# An antibody Fv against 4-oxalocrotonate tautomerase: side-chain swaps at the interface

The binder covers a mixed surface on its target, 4-oxalocrotonate tautomerase from Enterobacterales. One part is helical and polar, with acidic and basic side chains around a few small or greasy ones. Beside it lies a more hydrophobic patch, where a loop with a cysteine and a proline meets a phenylalanine. The binder is an antibody Fv: VH mostly faces the helical part, and VL mostly faces the loop and the phenylalanine.

All structures and outcomes here come from computation, not from the bench.

Target sequence: MPHINMKHFPSLTNKQRDDLASIFIHEISRIVNCPPEFISVAFEPVEPEIWMNDIYQNEILQKKQFTHTFPNYNVTTEKASK

Starting binder: VH: QVQLVQSGAEVKKPGSSVKVSCKASGGNFRRSVISWVRQAPGQGLEWMGWIIVNIGRTNYAQKFQGRVIITADESSNTAYMELNSLKSEDTAVYYCAKARDSPGGRLGERFTGYLSIWGQGTMVTVSS VL: DIVLTQTPLSLPVSLGDQASISCRSSQSLDYMGMLTRLHWYLQKPGQSPKLLIYKASNRASGVPDRFSGSGSGTDFTLKISRVEAEDLGVYFCSQSDNNMRLTFGAGTKLELK

Co-folded model of the target and the binder:
């Protein structure tokens, strides 16, 4: 019973969410051979100001054993110098 | 209320093509999965394929693979089914159909495969 | 492909009779005990098919409670407790797979004796 929670910046539009949901449900059902009725998709907007702490540190790095693909952006060097 | 209204009856010669339209009114067309089902005279129902409108993805029954093209135009809320290389066995009524829209605009029921909303049917006769 | 076999192919009745139509699937239509993908349609003469029952036992909107669906696995039944004139026509069972590919039974014609 797959559940996708996509956390994203608030700029994602309703049209983009609808399109992604169709793709997620259809492709997961096809690849996993899972009834589409068993698939749920949530879109959770996250403000950019809290992204590095709430998402990058607390989810991506803290749960790195589950992270399939890491992001490749520059994590601030200004705040980590000490 | 959601309605599907199809184009009118057609008479075609063997070897030609037909393109049937299916215009949706009411509901949310771009969130729909539109299926096409045909019925030869005195015969049962035969699924031909579907389209997931908002992403343009299609799936065709093996019997029609290579001869059928299903498309959708979001600007006109219209789906189309084109059947090429017509034979006399293709004489049938062609229906478009979909699941009802989910309450509150959710997408869940559209992927269920049961068809609660049907067009009126389009008779296509293939004869020499 | 999943094959649906309906019996009988013709069912003569008098008005007021109870009617029972069977649909047998070549494979189980149950998914983890949580979903059954067997549906029933009625097609009256000269009309488009209309959904009667979805997921084996749920009545579609506007369908009278004299219609009931039951069954699981490979064996399914549609019952009409008291046949009315408006119930005459051809009944089809249908299934869908995980990719929404559909198949239909051959149909059962419900007709007056």
């Amino acid at each position: 019973m797959p559940h996708i929670n996509m956390k994203h910046f608030p700029s994602l539009t309703n049209k983009q969410r609808d399109d992604l949901a169709s793709i997620f449900i259809h492709e997961i059902s096809r690849i996993v051979n899972c009834p589409p009725e068993f698939i749920s998709v949530a879109f959770e907007p996250v403000e950019p100001e809290i992204w590095m702490n709430d998402i990058y540190q607390n989810e991506i790095l803290q749960k790195k054993q589950f992270t399939h693909t890491f992001p490749n952006y520059n994590v601030t060097t200004e705040k980590a110098s000490k | 209320q959601v309605q599907l209204v199809q184009s009118g009856a057609e008479v075609k010669k063997p070897g030609s093509s037909v393109k049937v339209s299916c215009k949706a009114s009411g509901g949310n067309f771009r969130r729909s999965v539109i299926s096409w089902v045909r019925q030869a005279p005195g015969q049962g129902l035969e699924w031909m394929g579907w389209i997931i409108v908002n992403i343009g993805r299609t799936n065709y029954a093996q019997k029609f693979q290579g001869r059928v093209i299903i498309t959708a135009d979001e600007s006109s809320n219209t789906a189309y089914m084109e059947l090429n290389s017509l034979k006399s066995e293709d004489t049938a009524v062609y229906y478009c159909a979909k699941a009802r829209d989910s309450p509150g605009g959710r997408l869940g029921e559209r992927f269920t495969g049961y068809l609660s909303i049907w067009g009126q049917g389009t008779m296509v006769t293939v004869s020499s | 492909d999943i094959v649906l076999t309906q019996t009988p192919l013709s069912l003569p009745v008098s008005l007021g009779d109870q009617a029972s139509i069977s649909c047998r699937s070549s494979q189980s239509l149950d998914y983890m005990g949580m979903l059954t993908r067997l549906h029933w349609y009625l097609q009256k003469p000269g009309q488009s098919p209309k959904l009667l029952i979805y997921k084996a036992s749920n009545r579609a909107s506007g369908v009278p409670d004299r219609f009931s669906g039951s069954g699981s696995g490979t064996d399914f039944t549609l019952k009409i407790s008291r046949v009315e004139a408006e119930d005459l026509g051809v009944y089809f069972c249908s299934q869908s797979d995980n990719n929404m590919r559909l198949t239909f039974g051959a149909g059962t014609k419900l007709e007056l004796k």

Residues are numbered sequentially along each chain, not by an antibody scheme. In the starting model, VH Arg30 and Arg31 pair with target Asp19 and Asp18. VH Asn54 hydrogen-bonds to Ser22 and the backbone of Asp18, while VH Ile55 packs on Ser22 and Ile23. VH Trp50, Ile52 and Arg57 gather around target His26, and VH Phe111 rests on Ile25 and Pro36. On the other side, VL Tyr31, Met32, Met34 and Leu35 cover Phe38 and its neighbors, and VL Asn98 reaches Asn33, Cys34 and Pro35.

Each round tests one or two swaps on the parent sequence, which is the best design so far.

## VH R57D with VL L35I

R57D in VH and L35I in VL, binder against the target: a predicted regression from the parent sequence, which stays in place. VH Arg57, in CDR-H2, packs on target His26 and forms a salt bridge with Glu27. Asp57 instead sets a negative charge near that glutamate, and the likely cost is repulsion. VL Ile35, in CDR-L1, keeps the leucine's packing on Pro35, Glu37 and Phe38, so its contacts show no harm, though the pair is not separated.

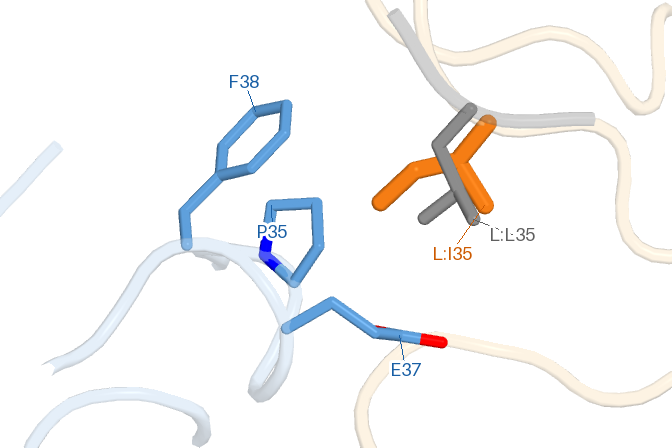
VL L35I beside target Pro35, Glu37 and Phe38, with the old side chain in gray, the new one in orange and the target's residues in blue. In every panel, a dashed line is a polar contact in that particular model; the text counts only contacts that most of the models share.

## VH G105N with VH S116A

The G105N and S116A variant looks, by prediction, like neither a better nor a worse binder than the parent sequence, which is kept. Both positions are in CDR-H3, and neither has a steady contact with the target before or after the swap. That probably explains the flat result: a new side chain that meets nothing on the target has little to change there.

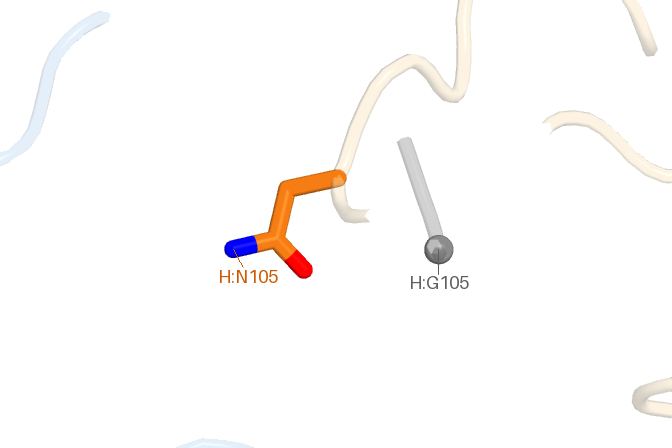
VH G105N, with no target residue close enough to be drawn.

## VH T112S

Following T112S, the binder is predicted to bind the target about as strongly as before, so the parent sequence does not change. VH Thr112, near the end of CDR-H3, only grazes target Glu37. Ser112 packs on that glutamate and hydrogen-bonds to it. The model therefore shows a fuller contact without a predicted gain, and the contacts do not say why.

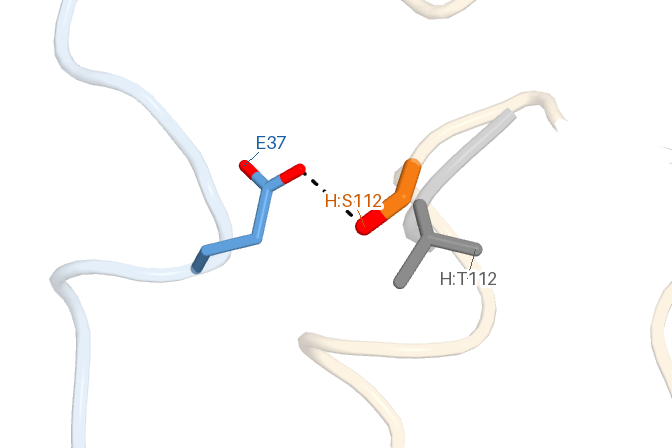
VH T112S beside target Glu37.

## VH G108N with VL R37Y

Within the binder, the G108N and R37Y changes together are predicted to increase affinity for the target, and both pass into the parent sequence. VH Gly108, in CDR-H3, has no steady contact. Asn108 packs on target Ile25 and Glu37, and its side chain hydrogen-bonds to the backbone of Pro36 and Ile39. In CDR-L1, VL Arg37 gives up a salt bridge with Glu37, while Tyr37 hydrogen-bonds to the same residue and packs on Pro35. VL Lys55 now pairs with Glu37 too. The gain may come from asparagine offering polar groups where glycine has no side chain, but the round does not divide the credit.

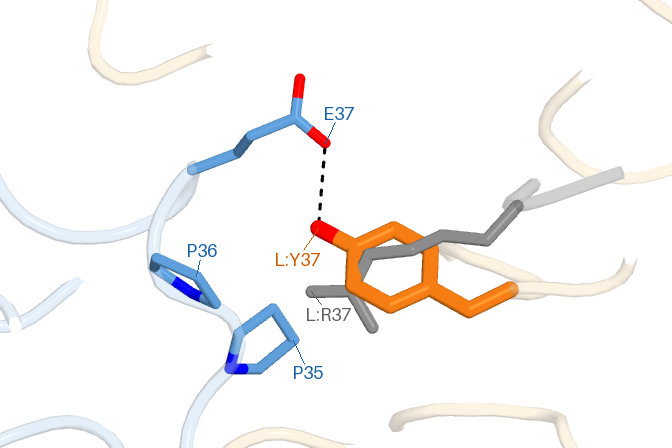
VL R37Y beside target Pro35, Pro36 and Glu37.

## VH I55S

Taken alone, the I55S variant may well bind the target far less tightly than the parent sequence, according to the prediction, and it is dropped. VH Ile55, in CDR-H2, packs on target Asp19, Ser22 and Ile23. The model cannot place Ser55 reliably, so its new contacts cannot be read. Serine is smaller and more polar than isoleucine, and lost hydrophobic packing is a reasonable inference.

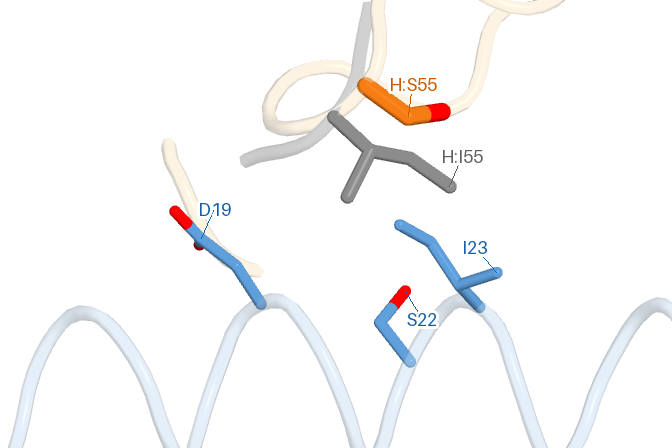
VH I55S beside target Asp19, Ser22 and Ile23.

## VH F111V with VL N99Y

F111V in VH and N99Y in VL, binder against the target: a predicted step down from the parent sequence, which remains. VH Phe111, in CDR-H3, packs on target Ser22, Ile25 and Pro36. Val111 keeps Ile25 and Pro36 and touches Glu37, but no longer Ser22. VL Tyr99, in CDR-L3, packs on target Arg30, which Asn99 hardly meets. Elsewhere, VH Trp50 loses His26, and VH Asn108 and Thr112 lose their packing on Glu37, although VH Arg110 gains a salt bridge with Asp18. Valine's smaller bulk may loosen this region, but the tyrosine could also contribute.

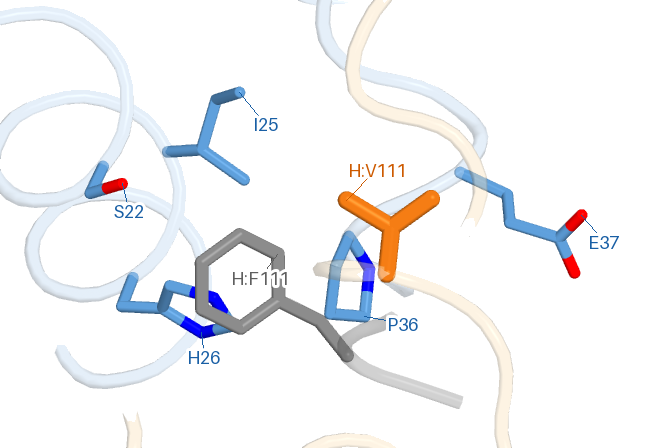
VH F111V beside target Ser22, Ile25, His26, Pro36 and Glu37.

## VH N54F with VL Y37G

The N54F and Y37G variant looks like a much worse binder than the parent sequence in the prediction, and neither swap is kept. VH Asn54, in CDR-H2, hydrogen-bonds through its side chain to target Ser22 and to the backbone of Asp18. VL Tyr37 packs on Pro35 and hydrogen-bonds to Glu37. Neither replacement has a dependable position in the model. Phenylalanine cannot make asparagine's side-chain hydrogen bonds and glycine has no side chain to offer, so both swaps plausibly cost something.

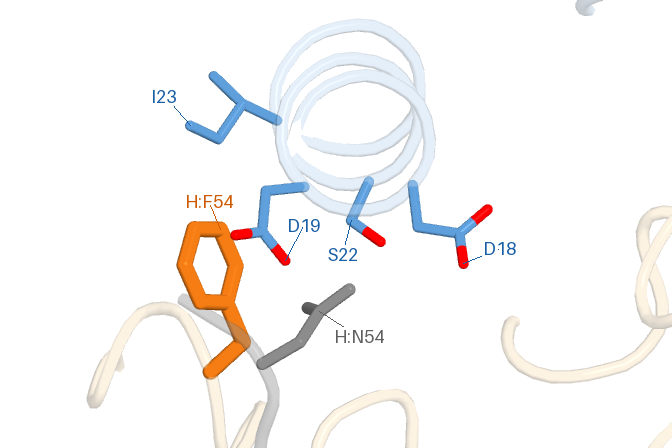
VH N54F beside target Asp18, Asp19, Ser22 and Ile23.

## VH I52V with VH N54H

Following I52V and N54H, the binder is predicted to bind the target far more weakly, and the parent sequence stands. Both residues are in CDR-H2. Ile52 packs on target His26, and Asn54 holds Ser22 and the backbone of Asp18. Neither Val52 nor His54 can be placed with confidence. Valine is a mild change from isoleucine, whereas histidine is bulkier than asparagine and may not fit the same polar contacts. That makes position 54 the likelier source of the loss, without proving it.

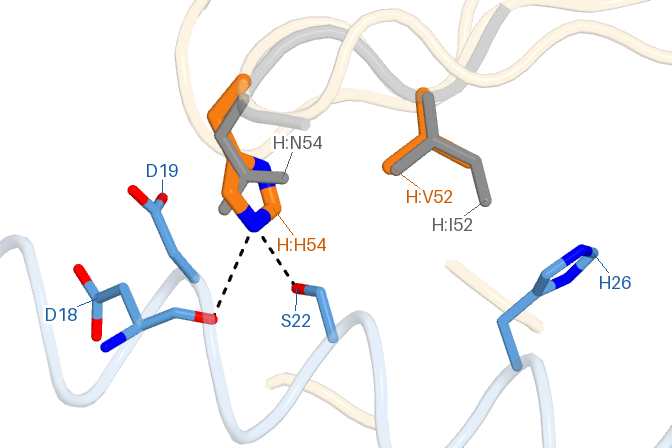
VH I52V and N54H beside target Asp18, Asp19, Ser22 and His26.

## VH I52S with VH F111I

Within the binder, the I52S and F111I changes are predicted to decrease affinity for the target, so both are set aside. Ser52 still packs on target His26 and adds a hydrogen bond to it. Ile111 keeps Ile25 and Pro36, gains His26 and loses Ser22. VH Asn108 also stops packing on Glu37, and VH Arg57 comes near the like charge of target Arg30. Most direct contacts survive, so they explain the drop poorly. Less hydrophobic surface at 52 and the missing aromatic ring at 111 are both possible causes.

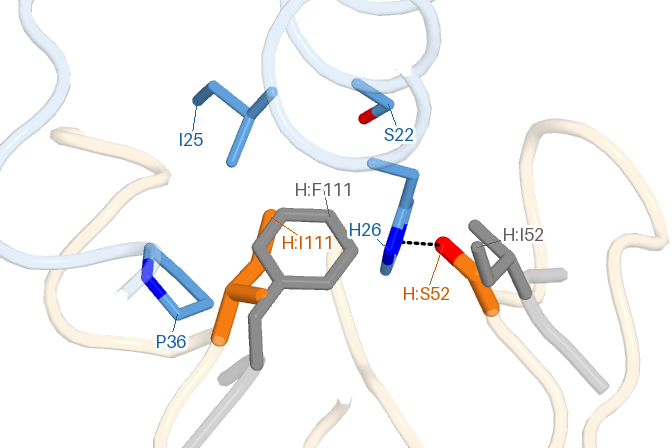
VH I52S and F111I beside target Ser22, Ile25, His26 and Pro36.

## VH V33I with VH T112S

Taken together, V33I and T112S may well let the binder hold the target more tightly than the parent sequence, by prediction, and both are carried forward. VH position 33, in CDR-H1, has no steady target contact as valine or isoleucine. Thr112 packs on target Glu37, while Ser112 only brushes it, and VH Phe111 loses its packing on Ser22. The contacts do not account for the gain. T112S made no predicted difference in the earlier parent sequence, so V33I may matter, perhaps through packing within VH, but this remains untested.

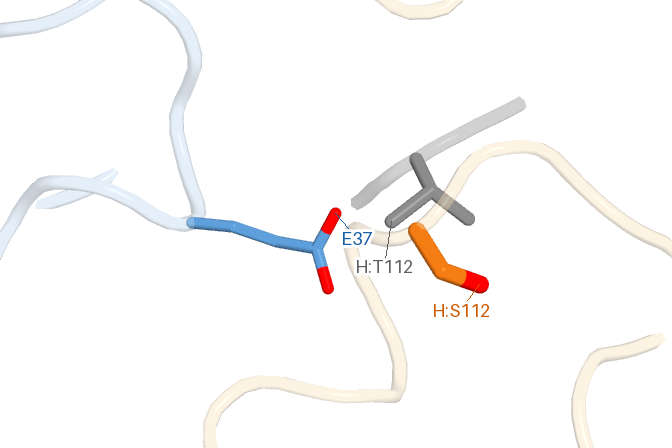
VH T112S beside target Glu37.

## VH N54R with VL Y37K

N54R in VH and Y37K in VL, binder against the target: a large predicted regression from the parent sequence, which is retained. Arg54 forms salt bridges with target Asp18 and Asp19, and Lys37 forms one with Glu37. On charge alone, both swaps look suitable. Yet Asn54's hydrogen bonds to Ser22 and the backbone of Asp18 are gone, VH Arg30 loses its salt bridge with Asp19, and VH Ile55 no longer packs on that residue. The longer, charged Arg54 may be displacing contacts already in place, though the lysine's share is unknown.

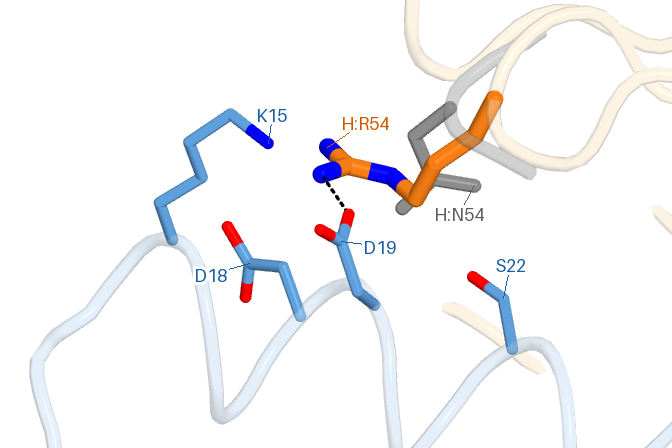
VH N54R beside target Lys15, Asp18, Asp19 and Ser22.

## VL Y31R with VL Y37F

The Y31R and Y37F variant looks like a worse binder than the parent sequence in the prediction, and it goes no further. Both positions are in CDR-L1. Tyr31 packs on target Pro35 and Phe38, but Arg31 keeps only Pro35. Phe37 packs on Pro35 and Phe38 but cannot make tyrosine's hydrogen bond to Glu37. VL Met34 also loses Phe38, and VL Asn98 loses its backbone hydrogen bond to Ser29. A charged side chain probably suits this greasy patch less well than an aromatic one, but the two swaps are not tested apart.

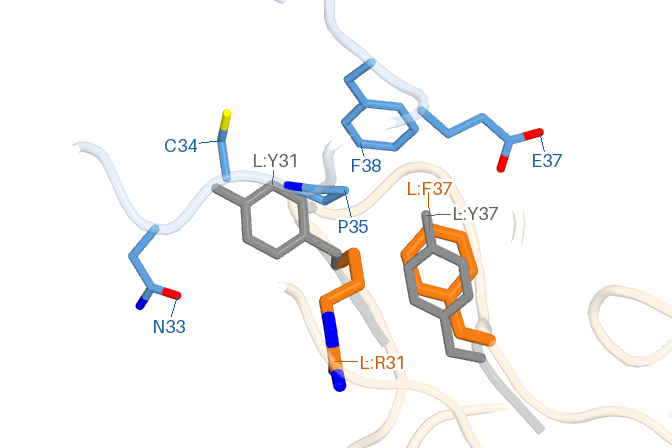
VL Y31R and Y37F beside target Asn33, Cys34, Pro35, Glu37 and Phe38.

## VH N108P with VH R110H

Following N108P and R110H, the binder is predicted to bind the target more weakly, and the parent sequence is unchanged. Both swaps are in CDR-H3. Asn108 packs on target Ile25 and Glu37 and hydrogen-bonds to the backbone of Pro36. Pro108 merely skims Glu37. Arg110 hydrogen-bonds to Ser22, whereas His110 has no steady contact. The lost polar contacts offer a plausible reason, with either swap able to contribute.

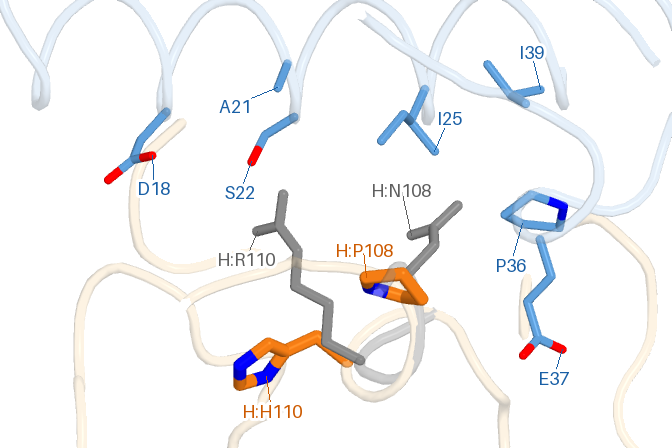
VH N108P and R110H beside target Asp18, Ala21, Ser22, Ile25, Pro36, Glu37 and Ile39.

## VH R110S

Within the binder, the R110S change is predicted to decrease affinity for the target, so Arg110 stays. Its hydrogen bond to target Ser22 disappears, and Ser110 finds no steady partner. VH Leu107 gains packing on Ala21 and VH Phe111 on Ser22, but VH Asn108 loses both its hydrogen bond to the backbone of Pro36 and its packing on Glu37. Serine is probably too short to replace arginine's reach. This swap is alone, so the predicted loss belongs to position 110.

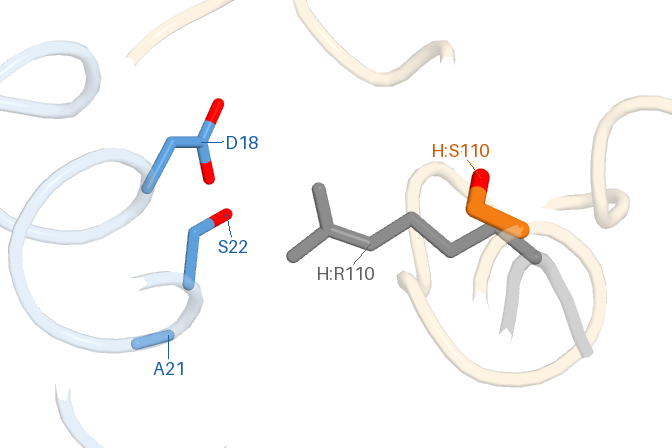
VH R110S beside target Asp18, Ala21 and Ser22.

## VH N108G with VL M100Q

Taken together, N108G and M100Q may well leave the binder holding the target less tightly than the parent sequence, by prediction, and neither is adopted. Gly108 retains only a glancing contact with target Glu37, without the packing on Ile25 or the hydrogen bond to the backbone of Pro36. VL Met100, in CDR-L3, scarcely meets Pro36, and Gln100 has no steady contact. VL Asn98 also stops packing on Cys34 and Pro35. Losing asparagine's side chain is a likely cost, but the glutamine may share the blame.

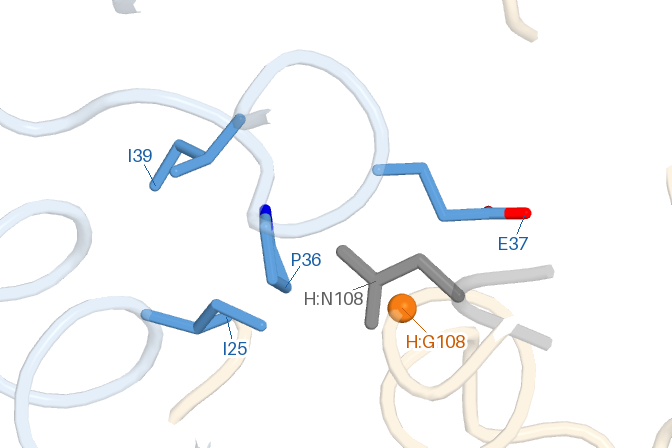
VH N108G beside target Ile25, Pro36, Glu37 and Ile39.

## VH R30F

R30F in VH, binder against the target: a predicted regression from the parent sequence, which keeps its arginine. VH Arg30, in CDR-H1, forms a salt bridge with target Asp19 and packs on Lys15, despite the like charge there. Phe30 packs on Lys15 and Asp18 but cannot form a salt bridge. Losing that charge pairing is the simplest explanation.

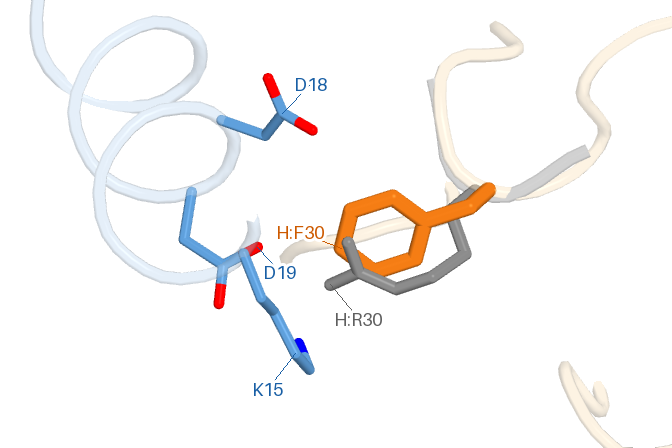
VH R30F beside target Lys15, Asp18 and Asp19.

## VL Y37T

The Y37T variant looks like a better binder than the parent sequence, again by prediction, and Thr37 is carried forward. VL Tyr37 packs on target Pro35 and hydrogen-bonds to Glu37, whereas Thr37 has no steady contact. Nearby, VL Leu35 gains packing on Glu37, VL Asn98 on Asn33, and VH Phe111 on His26. VH Asn108 loses its packing on Glu37, and VL Asn98 its backbone hydrogen bond to Ser29. The smaller side chain may let its neighbors settle better, but the contacts do not settle the matter.

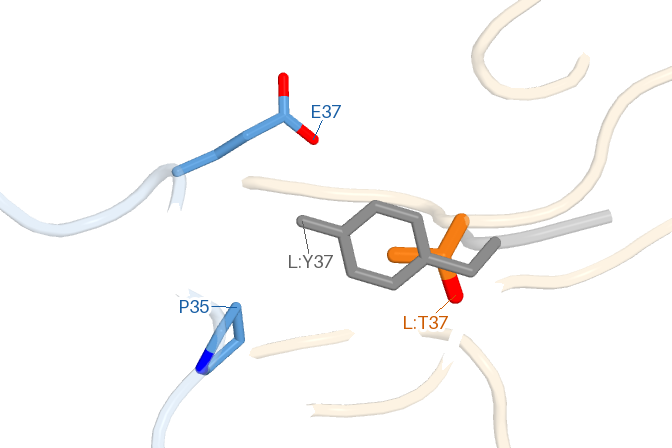
VL Y37T beside target Pro35 and Glu37.

## The resulting design

The overall best design carries V33I, G108N and T112S in VH, and threonine in place of the starting arginine at VL position 37. It is predicted to bind far better than the starting binder, with moderate confidence in its modelled interface.

Final binder: VH: QVQLVQSGAEVKKPGSSVKVSCKASGGNFRRSIISWVRQAPGQGLEWMGWIIVNIGRTNYAQKFQGRVIITADESSNTAYMELNSLKSEDTAVYYCAKARDSPGGRLNERFSGYLSIWGQGTMVTVSS VL: DIVLTQTPLSLPVSLGDQASISCRSSQSLDYMGMLTTLHWYLQKPGQSPKLLIYKASNRASGVPDRFSGSGSGTDFTLKISRVEAEDLGVYFCSQSDNNMRLTFGAGTKLELK

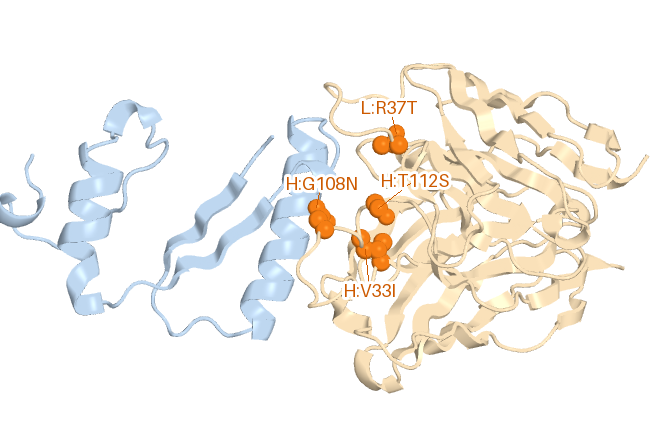
The whole final complex, with the target in pale blue, the binder in pale orange and the side chains that differ from the start as orange spheres.

## What this target wants from a binder

The predictions favor a VH that meets the target's helical surface with specific polar and charged contacts around a hydrophobic core. Arginine suits VH position 30, opposite Asp19, and position 110, where it reaches Ser22; single swaps at both are predicted to hurt. Arginine at 57 also looks sensible beside Glu27, and aspartate there is best avoided, although its test included a second swap.

VH position 55 wants a greasy side chain such as isoleucine, since serine alone brings a large predicted loss. Asparagine is the safest choice at 54: phenylalanine, histidine and arginine all appear in much weaker variants, though always with a partner swap. The arginine case warns that new salt bridges need not repay the contacts they disturb. Isoleucine at 52 and phenylalanine at 111 are also favored, with similar doubt about each one's share.

At VH position 108, asparagine is preferred to glycine or proline, probably for its reach to the target's backbone near Pro36, but every test there is paired.

For VL, the predictions support keeping an aromatic side chain at 31 and hydrophobic ones at 32, 34 and 35 against Pro35 and Phe38, although 32 and 34 are never varied. Position 37 is a caution against counting contacts: threonine, with no steady contact of its own, is predicted to beat tyrosine, which has two target partners. A small polar side chain seems enough there, while VL Lys55 pairs with Glu37 from nearby.